# Antibody variants against the HEAT repeat domain-containing protein from Myxococcota

The target is a HEAT repeat domain-containing protein from Myxococcota; the sequence may be one domain of it.

Target sequence: MAEHLRYEPIDPLSWDEVEERVATGGPDLHKVPIAVSLYADDPARALELLLTLATHEDGTVRGNALLGFGHLARRFRALPRERVDPLLQAGLSDPHPHVRRQAHYGLADVDHFAPH

Starting antibody Fv, heavy and light variable domains, each numbered sequentially: VH: EVKLVESGGGLVQPGGSLTLSCATSGFTFSSSWMYWVRQTPEKRLEWVAYIIGIVNLTYYSDAVKGRFTISRDNAKNTLFLQMSRLKSEDTAVYYCARNFFTIIGYWGQGTSVTVSS VL: DVVMTQTPLSLPVSLGDQASISCRSSQSRDLWSPSDSLHWYLQKPGQSPKLLIYKVSKRFSGVPDRFSGSGSGTDFTLKISRVEAEDLGVYFCSQGQALLTITFGGGTKLEIK

Structure prediction before any mutation:
Amino acid sequence: MAEHLRYEPIDPLSWDEVEERVATGGPDLHKVPIAVSLYADDPARALELLLTLATHEDGTVRGNALLGFGHLARRFRALPRERVDPLLQAGLSDPHPHVRRQAHYGLADVDHFAPH
Amino acid sequence: EVKLVESGGGLVQPGGSLTLSCATSGFTFSSSWMYWVRQTPEKRLEWVAYIIGIVNLTYYSDAVKGRFTISRDNAKNTLFLQMSRLKSEDTAVYYCARNFFTIIGYWGQGTSVTVSS
Amino acid sequence: DVVMTQTPLSLPVSLGDQASISCRSSQSRDLWSPSDSLHWYLQKPGQSPKLLIYKVSKRFSGVPDRFSGSGSGTDFTLKISRVEAEDLGVYFCSQGQALLTITFGGGTKLEIK
């Protein structure tokens, strides 16, 4: 079960590494939304990526993108809520339990740090 | 090879309706970012609508919001644009596009729509 | 809101000339405007547009190295070091926005003198 595993930090990725992983997919794609939202220096590129990954077929990828909106709100104290809110609301009732959890945490951060 | 083939264009009267189709092959359609982009008779390019993600999130330019509907059939690898209440300003060549974010990587050949009395 | 202005509107050249096309955005950068979402397309006569340069300076697959892009902020340039007949047509720039919308320039027609 997940609680007996050690958590490992998510390392920064260069934009070239991000683009390669998005283009090819693979087992670590779920880490990309987290790395980008925590560390990326270009908030517009980060948001663009999260908007596209928030609808990914893999629930771990799309859930982590929803959490990433919270990270951007926390870091930049702004977010274009018009585009982000529909994705967060959809995530609260997503069939994947990871997505529901990440939507909950992401929305809480967005409401607190980037209010309407 | 990526292929995008539009169809369904034609001459239509103002207030009329028309549905465009785009048959696709050579890429994973269901997860792709798909756009309609149009080129006016004055040769201006304008984005019209896009659909992203497996849950089919849709967005529209202000010029067409409320009149056009973008959709797709993932089983048939086909993108659609349902156009209603057409105006003369909607006269254009309509392109189906596969994007990488806002980069239009691949364009179809286009289908012509003329809105005239 | 955002307007992309291309200059010149028409650029007559002789084959072998160097050509330079400018693209200028009316909107200064804000937090959610991507800094490098500037792309170039070529529409040859009778064809659809095709991607030429993306992210300011990156050549798309199959694009010859005589094409180069540069710029930052609101000012961007496409250069062709030696114009060939296959380069003739209309060049469009585009700017992508954080909300996945796209604004195109009005086009620059590259044509023979």

Everything below, structures and outcomes alike, was computed; none of it was measured in an assay.

## CDR-L1 and CDR-H2

The first variant carried the light-chain mutation D36V. In the starting design, which was the current lead, D36 sat in CDR-L1 against the target's R45 and formed a salt bridge with it. The mutation is predicted to impair binding, so the starting design stayed the lead. The model gave no trustworthy placement for V36. A likely reason is charge: valine is neutral and cannot pair with an arginine.

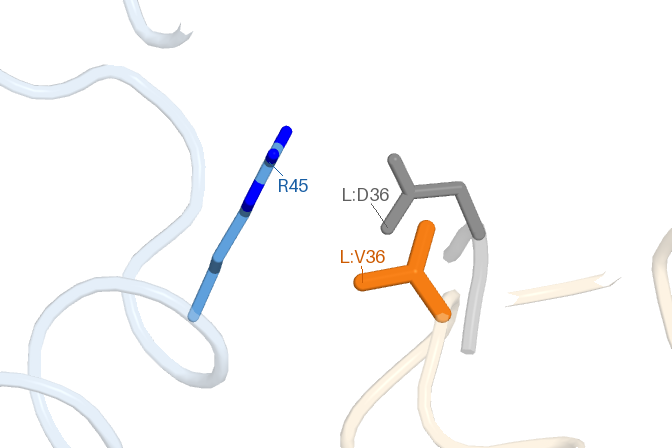
Light-chain D36V beside target R45, with the old side chain in gray, the new one in orange and the target's residue in blue. Throughout, dashed lines are the polar contacts of just the one model drawn; the description keeps to bonds found in a majority of the models.

The next variant changed the heavy chain, with G53Y in CDR-H2. G53 has no side chain beyond a hydrogen, and it only grazed the target's T55. Predicted binding was weaker with tyrosine, and the lead was kept. No reliable pose came with this result, so the contacts cannot explain it. Tyrosine's bulk, at a spot that had held almost nothing, may be the problem.

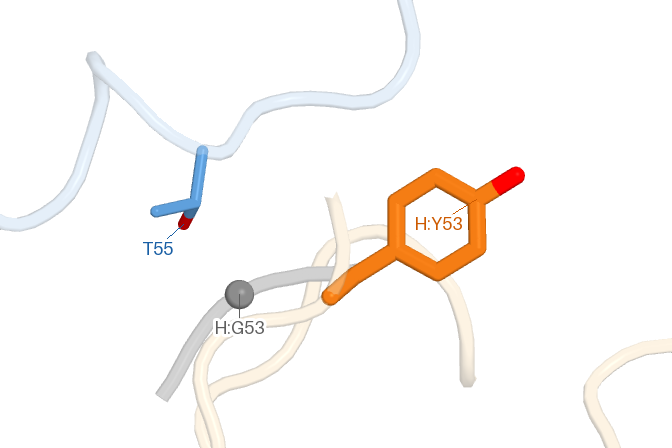
Heavy-chain G53Y near target T55.

Light-chain W32S went back to CDR-L1. W32 lay across a largely hydrophobic patch of the target made up of P43, L47, A78, L79 and P80. The serine variant ranked worse than the lead and was dropped. Its interface could not be placed with confidence. Still, serine is small and polar, and it probably cannot cover the greasy surface that tryptophan covered.

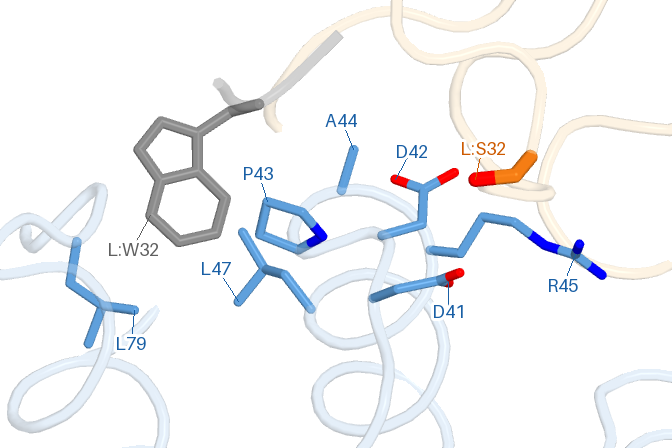
Light-chain W32S, laid onto the earlier design's pose, with target residues D41, D42, P43, A44, R45, L47 and L79.

Heavy-chain Y59R replaced a CDR-H2 tyrosine that rested on the target's R83. The mutation is predicted to be harmful, and the lead did not change. There was again no dependable pose to read. The plainest inference is repulsion, since the new arginine brings a positive charge to a place where the target already has one.

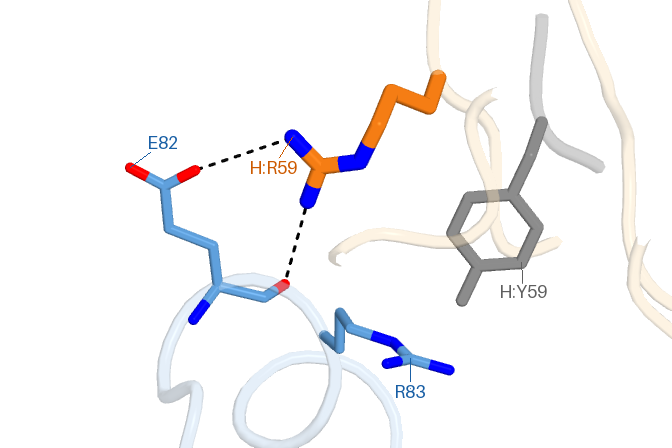
Heavy-chain Y59R near target E82 and R83.

Heavy-chain G53R returned to the glycine that grazed the target's T55, this time with a long, charged side chain. Predicted binding was reduced, and the starting design remained the lead. The model did not settle on a clear position for R53. Arginine and tyrosine differ in charge and aromaticity but are both large, so size is the simplest explanation that fits both variants.

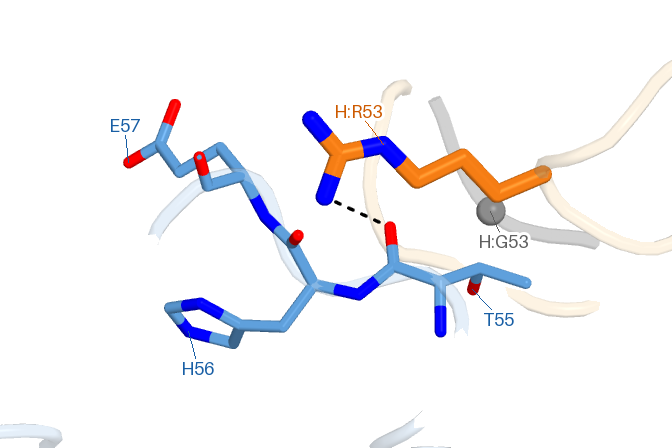
Heavy-chain G53R near target T55, H56 and E57.

## CDR-L3 beside R83

Light-chain L100Q changed a CDR-L3 leucine that made only slight contact with the target's E48 and L51. This variant ranked far better than the starting design and became the current lead. Q100 now rested against the target's R83, where a polar side chain is probably better company for an arginine than leucine is.

The rest of the interface moved too. Heavy-chain W33 came to sit on the target's T55, heavy-chain T102 on T52, and heavy-chain F101 left E48 for V22. Light-chain D36 lost its contact and its salt bridge with R45. The gain in prediction therefore came despite the loss of that charge pair.

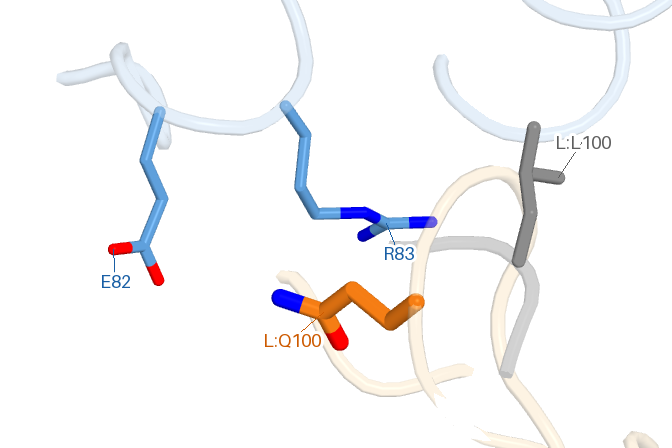
Light-chain L100Q near target E82 and R83, with the old binder laid onto the new pose.

## CDR-L1, CDR-H1 and CDR-H2

The next variant joined two light-chain CDR-L1 mutations, L31I + S33T. L31 lay against the target's P43, while S33 just touched A44. Together they are predicted to improve binding, and the pair was carried forward in the new lead.

I31 kept its place on P43 and gained a hydrogen bond between its backbone and that of the target's A44. T33 still made only light contact with A44. Light-chain K58 was also no longer close to the target's R45, a neighbor of like charge. The added backbone bond may have helped, but the mutations were not tried apart, so neither can be credited alone.

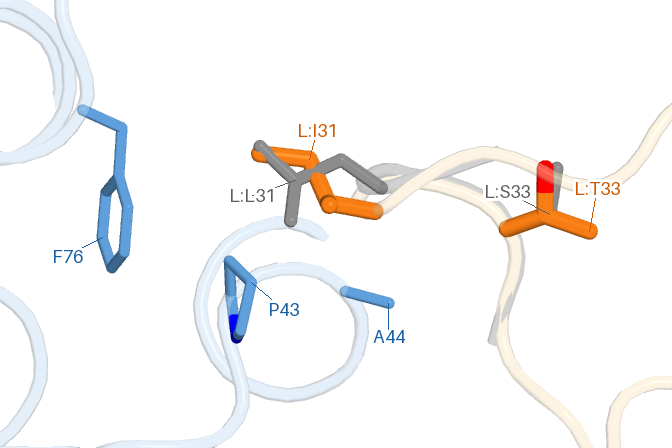
Light-chain L31I + S33T near target P43, A44 and F76.

Heavy-chain W33N + light-chain W32F altered a tryptophan on each chain. In the current lead, heavy-chain W33 packed against the target's T55 and hydrogen-bonded to it. Light-chain W32 covered P43, L47, F76, A78, L79 and P80. Predicted binding was far weaker, and both tryptophans were retained. The interface could not be placed reliably. Both replacements are smaller than tryptophan, so lost contact area is a reasonable guess, but the variant does not show which mutation did the damage.

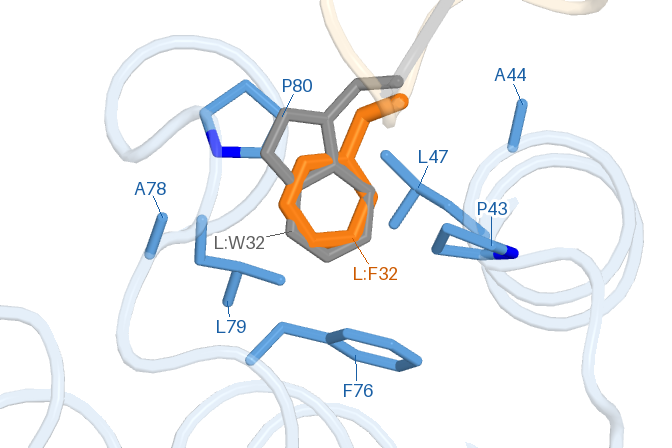
Light-chain W32F near target P43, A44, L47, F76, A78, L79 and P80.

Heavy-chain I54V made a small change in CDR-H2, where I54 lay against the target's E57 and R62. Predicted binding was essentially unchanged, and the mutation was not carried forward. V54 stayed on R62 but touched T55 instead of E57, and light-chain K58 again came near R45. Valine is only slightly smaller than isoleucine and just as hydrophobic, which fits a harmless swap.

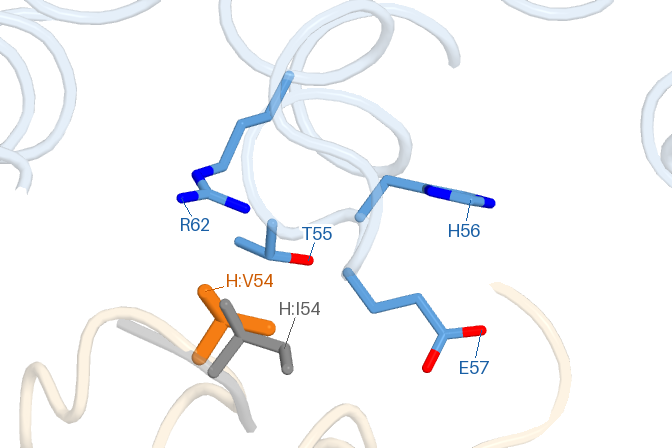
Heavy-chain I54V near target T55, H56, E57 and R62.

Light-chain P34L replaced a CDR-L1 proline that sat against the target's A44 and E48. Predicted binding improved, and this variant became the current lead. L34 kept those neighbors and added contact with R45, while light-chain Q97 lost its contact with R83. Leucine's longer side chain probably lets it cover more of this surface than proline could.

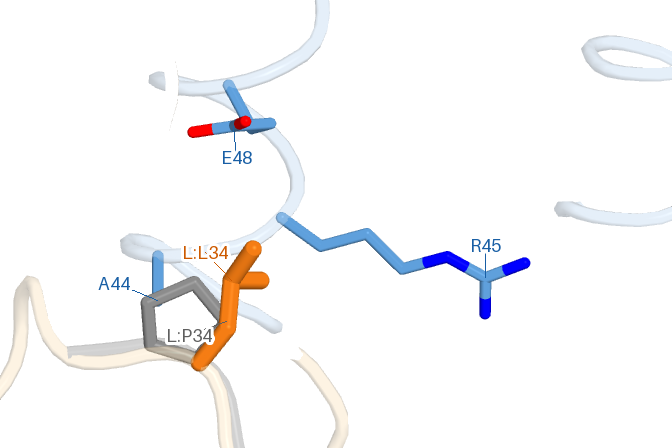
Light-chain P34L near target A44, R45 and E48.

## The CDR-L3 loop

Light-chain A98R put a large, charged residue at a small CDR-L3 position. A98 packed against the target's L51, and its backbone hydrogen-bonded to E48 and R83. The arginine variant ranked far worse, leaving the lead as it was.

R98 did form a salt bridge with the target's E82, and light-chain Q100 gained a hydrogen bond to E48. The cost appeared elsewhere: heavy-chain W33 came off T55, heavy-chain T102 off T52, and light-chain L99 off L87. The new side chain was probably too big for the loop to keep its place, and one new charge pair did not make up for that.

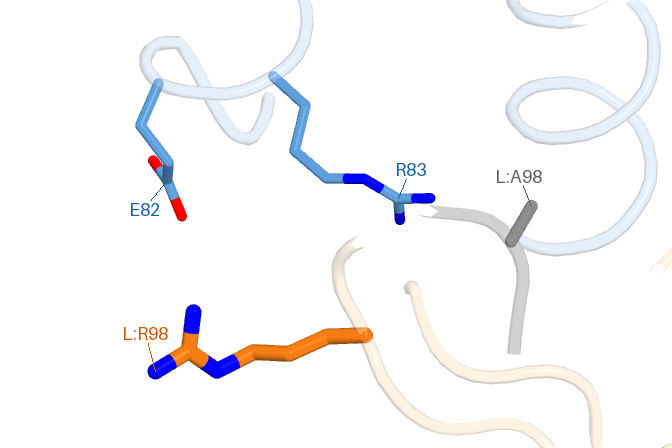
Light-chain A98R near target E82 and R83, with the old binder laid onto the new pose.

Light-chain Q100L put leucine back at the position where glutamine rested on the target's R83. It is predicted to impair binding severely, so Q100 stayed. L100 just skimmed E48, and the whole pose shifted. Heavy-chain I54 lost E57, heavy-chain T102 lost T52, and the backbone hydrogen bond from light-chain A98 to E48 disappeared. As before, the likely reason is that leucine offers R83 no polar partner.

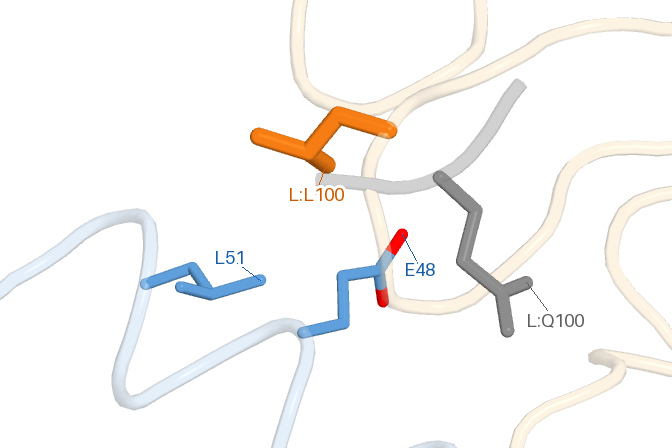
Light-chain Q100L near target E48 and L51, with the old binder laid onto the new pose.

Light-chain A98E tested the opposite charge at the alanine that packed on the target's L51 and bonded through its backbone to E48 and R83. Predicted binding was much reduced, and the lead stood.

E98 still packed on L51, kept the backbone bond to R83 and gained a hydrogen bond to T52. However, the backbone bond to E48 was gone, and the new negative charge sat close to that same glutamate. Repulsion there is a plausible cause. Among the other shifts, light-chain K55 moved near R45, another pairing of like charges.

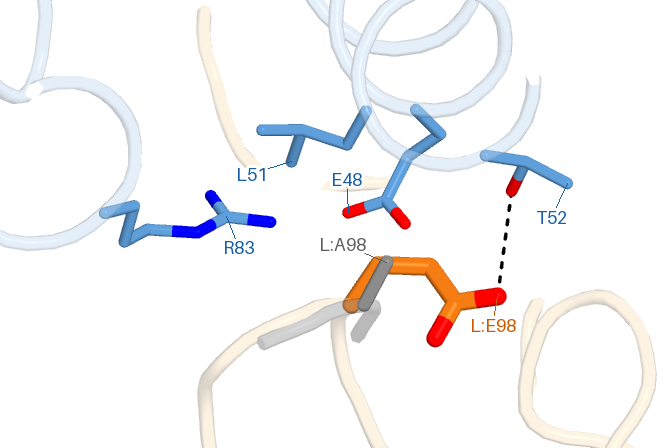
Light-chain A98E near target E48, L51, T52 and R83.

Light-chain L99Q changed the CDR-L3 leucine that packed against the target's L87. The variant ranked far worse than the lead and was not kept. Q99 made only slight contact with E82 and R83. Heavy-chain W33 and F101 picked up hydrophobic neighbors, but light-chain A98 lost both its packing on L51 and its backbone bond to E48. A polar glutamine is probably a poor substitute for leucine beside another leucine.

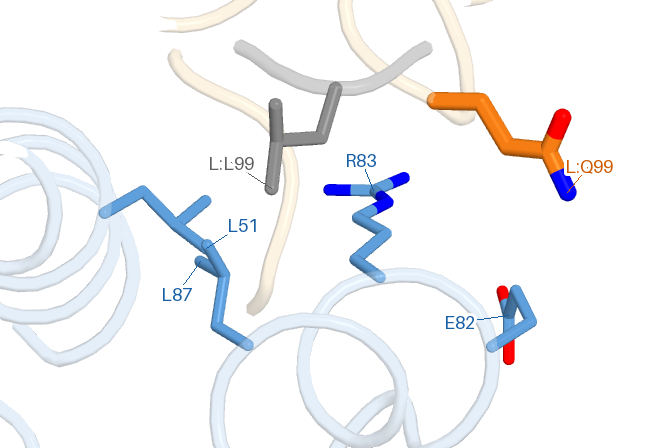
Light-chain L99Q near target L51, E82, R83 and L87.

Light-chain L34S + A98P combined changes in CDR-L1 and CDR-L3. L34 packed on the target's A44, R45 and E48, while A98 held L51 and made its backbone bonds to E48 and R83. Predicted binding was weaker, and neither mutation was adopted.

S34 merely brushed A44 and E48. P98 packed on E48 and L51 and kept the backbone bond to R83, but not the one to E48. Light-chain K55 gained a salt bridge with E48, while light-chain D36 ended up near that glutamate with the same charge. Serine's small size may explain part of the loss, but the two mutations cannot be separated here.

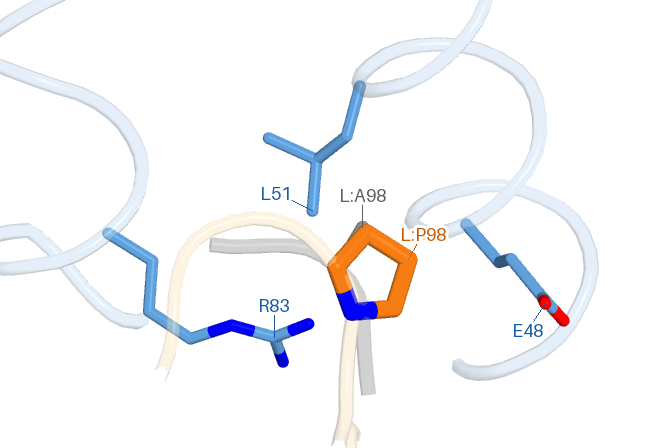
Light-chain A98P near target E48, L51 and R83.

## The final design

The best design overall was the one that carried L100Q, L31I, S33T and P34L, all in the light chain. It is predicted to bind far better than the starting design.

Final sequence: VH: EVKLVESGGGLVQPGGSLTLSCATSGFTFSSSWMYWVRQTPEKRLEWVAYIIGIVNLTYYSDAVKGRFTISRDNAKNTLFLQMSRLKSEDTAVYYCARNFFTIIGYWGQGTSVTVSS VL: DVVMTQTPLSLPVSLGDQASISCRSSQSRDIWTLSDSLHWYLQKPGQSPKLLIYKVSKRFSGVPDRFSGSGSGTDFTLKISRVEAEDLGVYFCSQGQALQTITFGGGTKLEIK

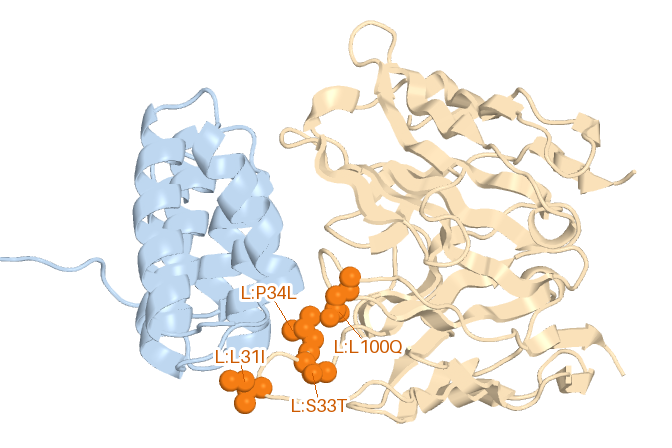
The whole final complex, with the target in pale blue, the binder in pale orange and the side chains that differ from the start as orange spheres.

## What this target wants from a binder

The predictions favor a broad hydrophobic contact flanked by well-chosen polar ones. Light-chain position 32 favors a large aromatic residue over the target's P43, L47, F76, A78, L79 and P80. Serine did worse there, while phenylalanine was tried only alongside a heavy-chain change. Heavy-chain W33, on T55, also looks worth keeping, though its own share was never isolated.

Light-chain position 99 favors a hydrophobic side chain against L87, and position 34 favors leucine over proline beside A44, R45 and E48. Isoleucine at 31 and threonine at 33 helped as a pair. Heavy-chain position 54 accepts isoleucine or valine.

The clearest polar lesson is light-chain position 100, near R83: glutamine was favored over leucine in both directions of the swap. Light-chain position 98 favors a small, neutral alanine, whose backbone reaches E48 and R83. Either charge was strongly disfavored there, and proline remains unresolved.

The predictions advise against bulk at heavy-chain G53 and against a positive charge at heavy-chain position 59, near R83. Light-chain D36 is less certain: valine did worse in the starting design, yet the final design no longer shows the salt bridge to R45. A new salt bridge or hydrogen bond is not enough by itself if the surrounding contacts come apart.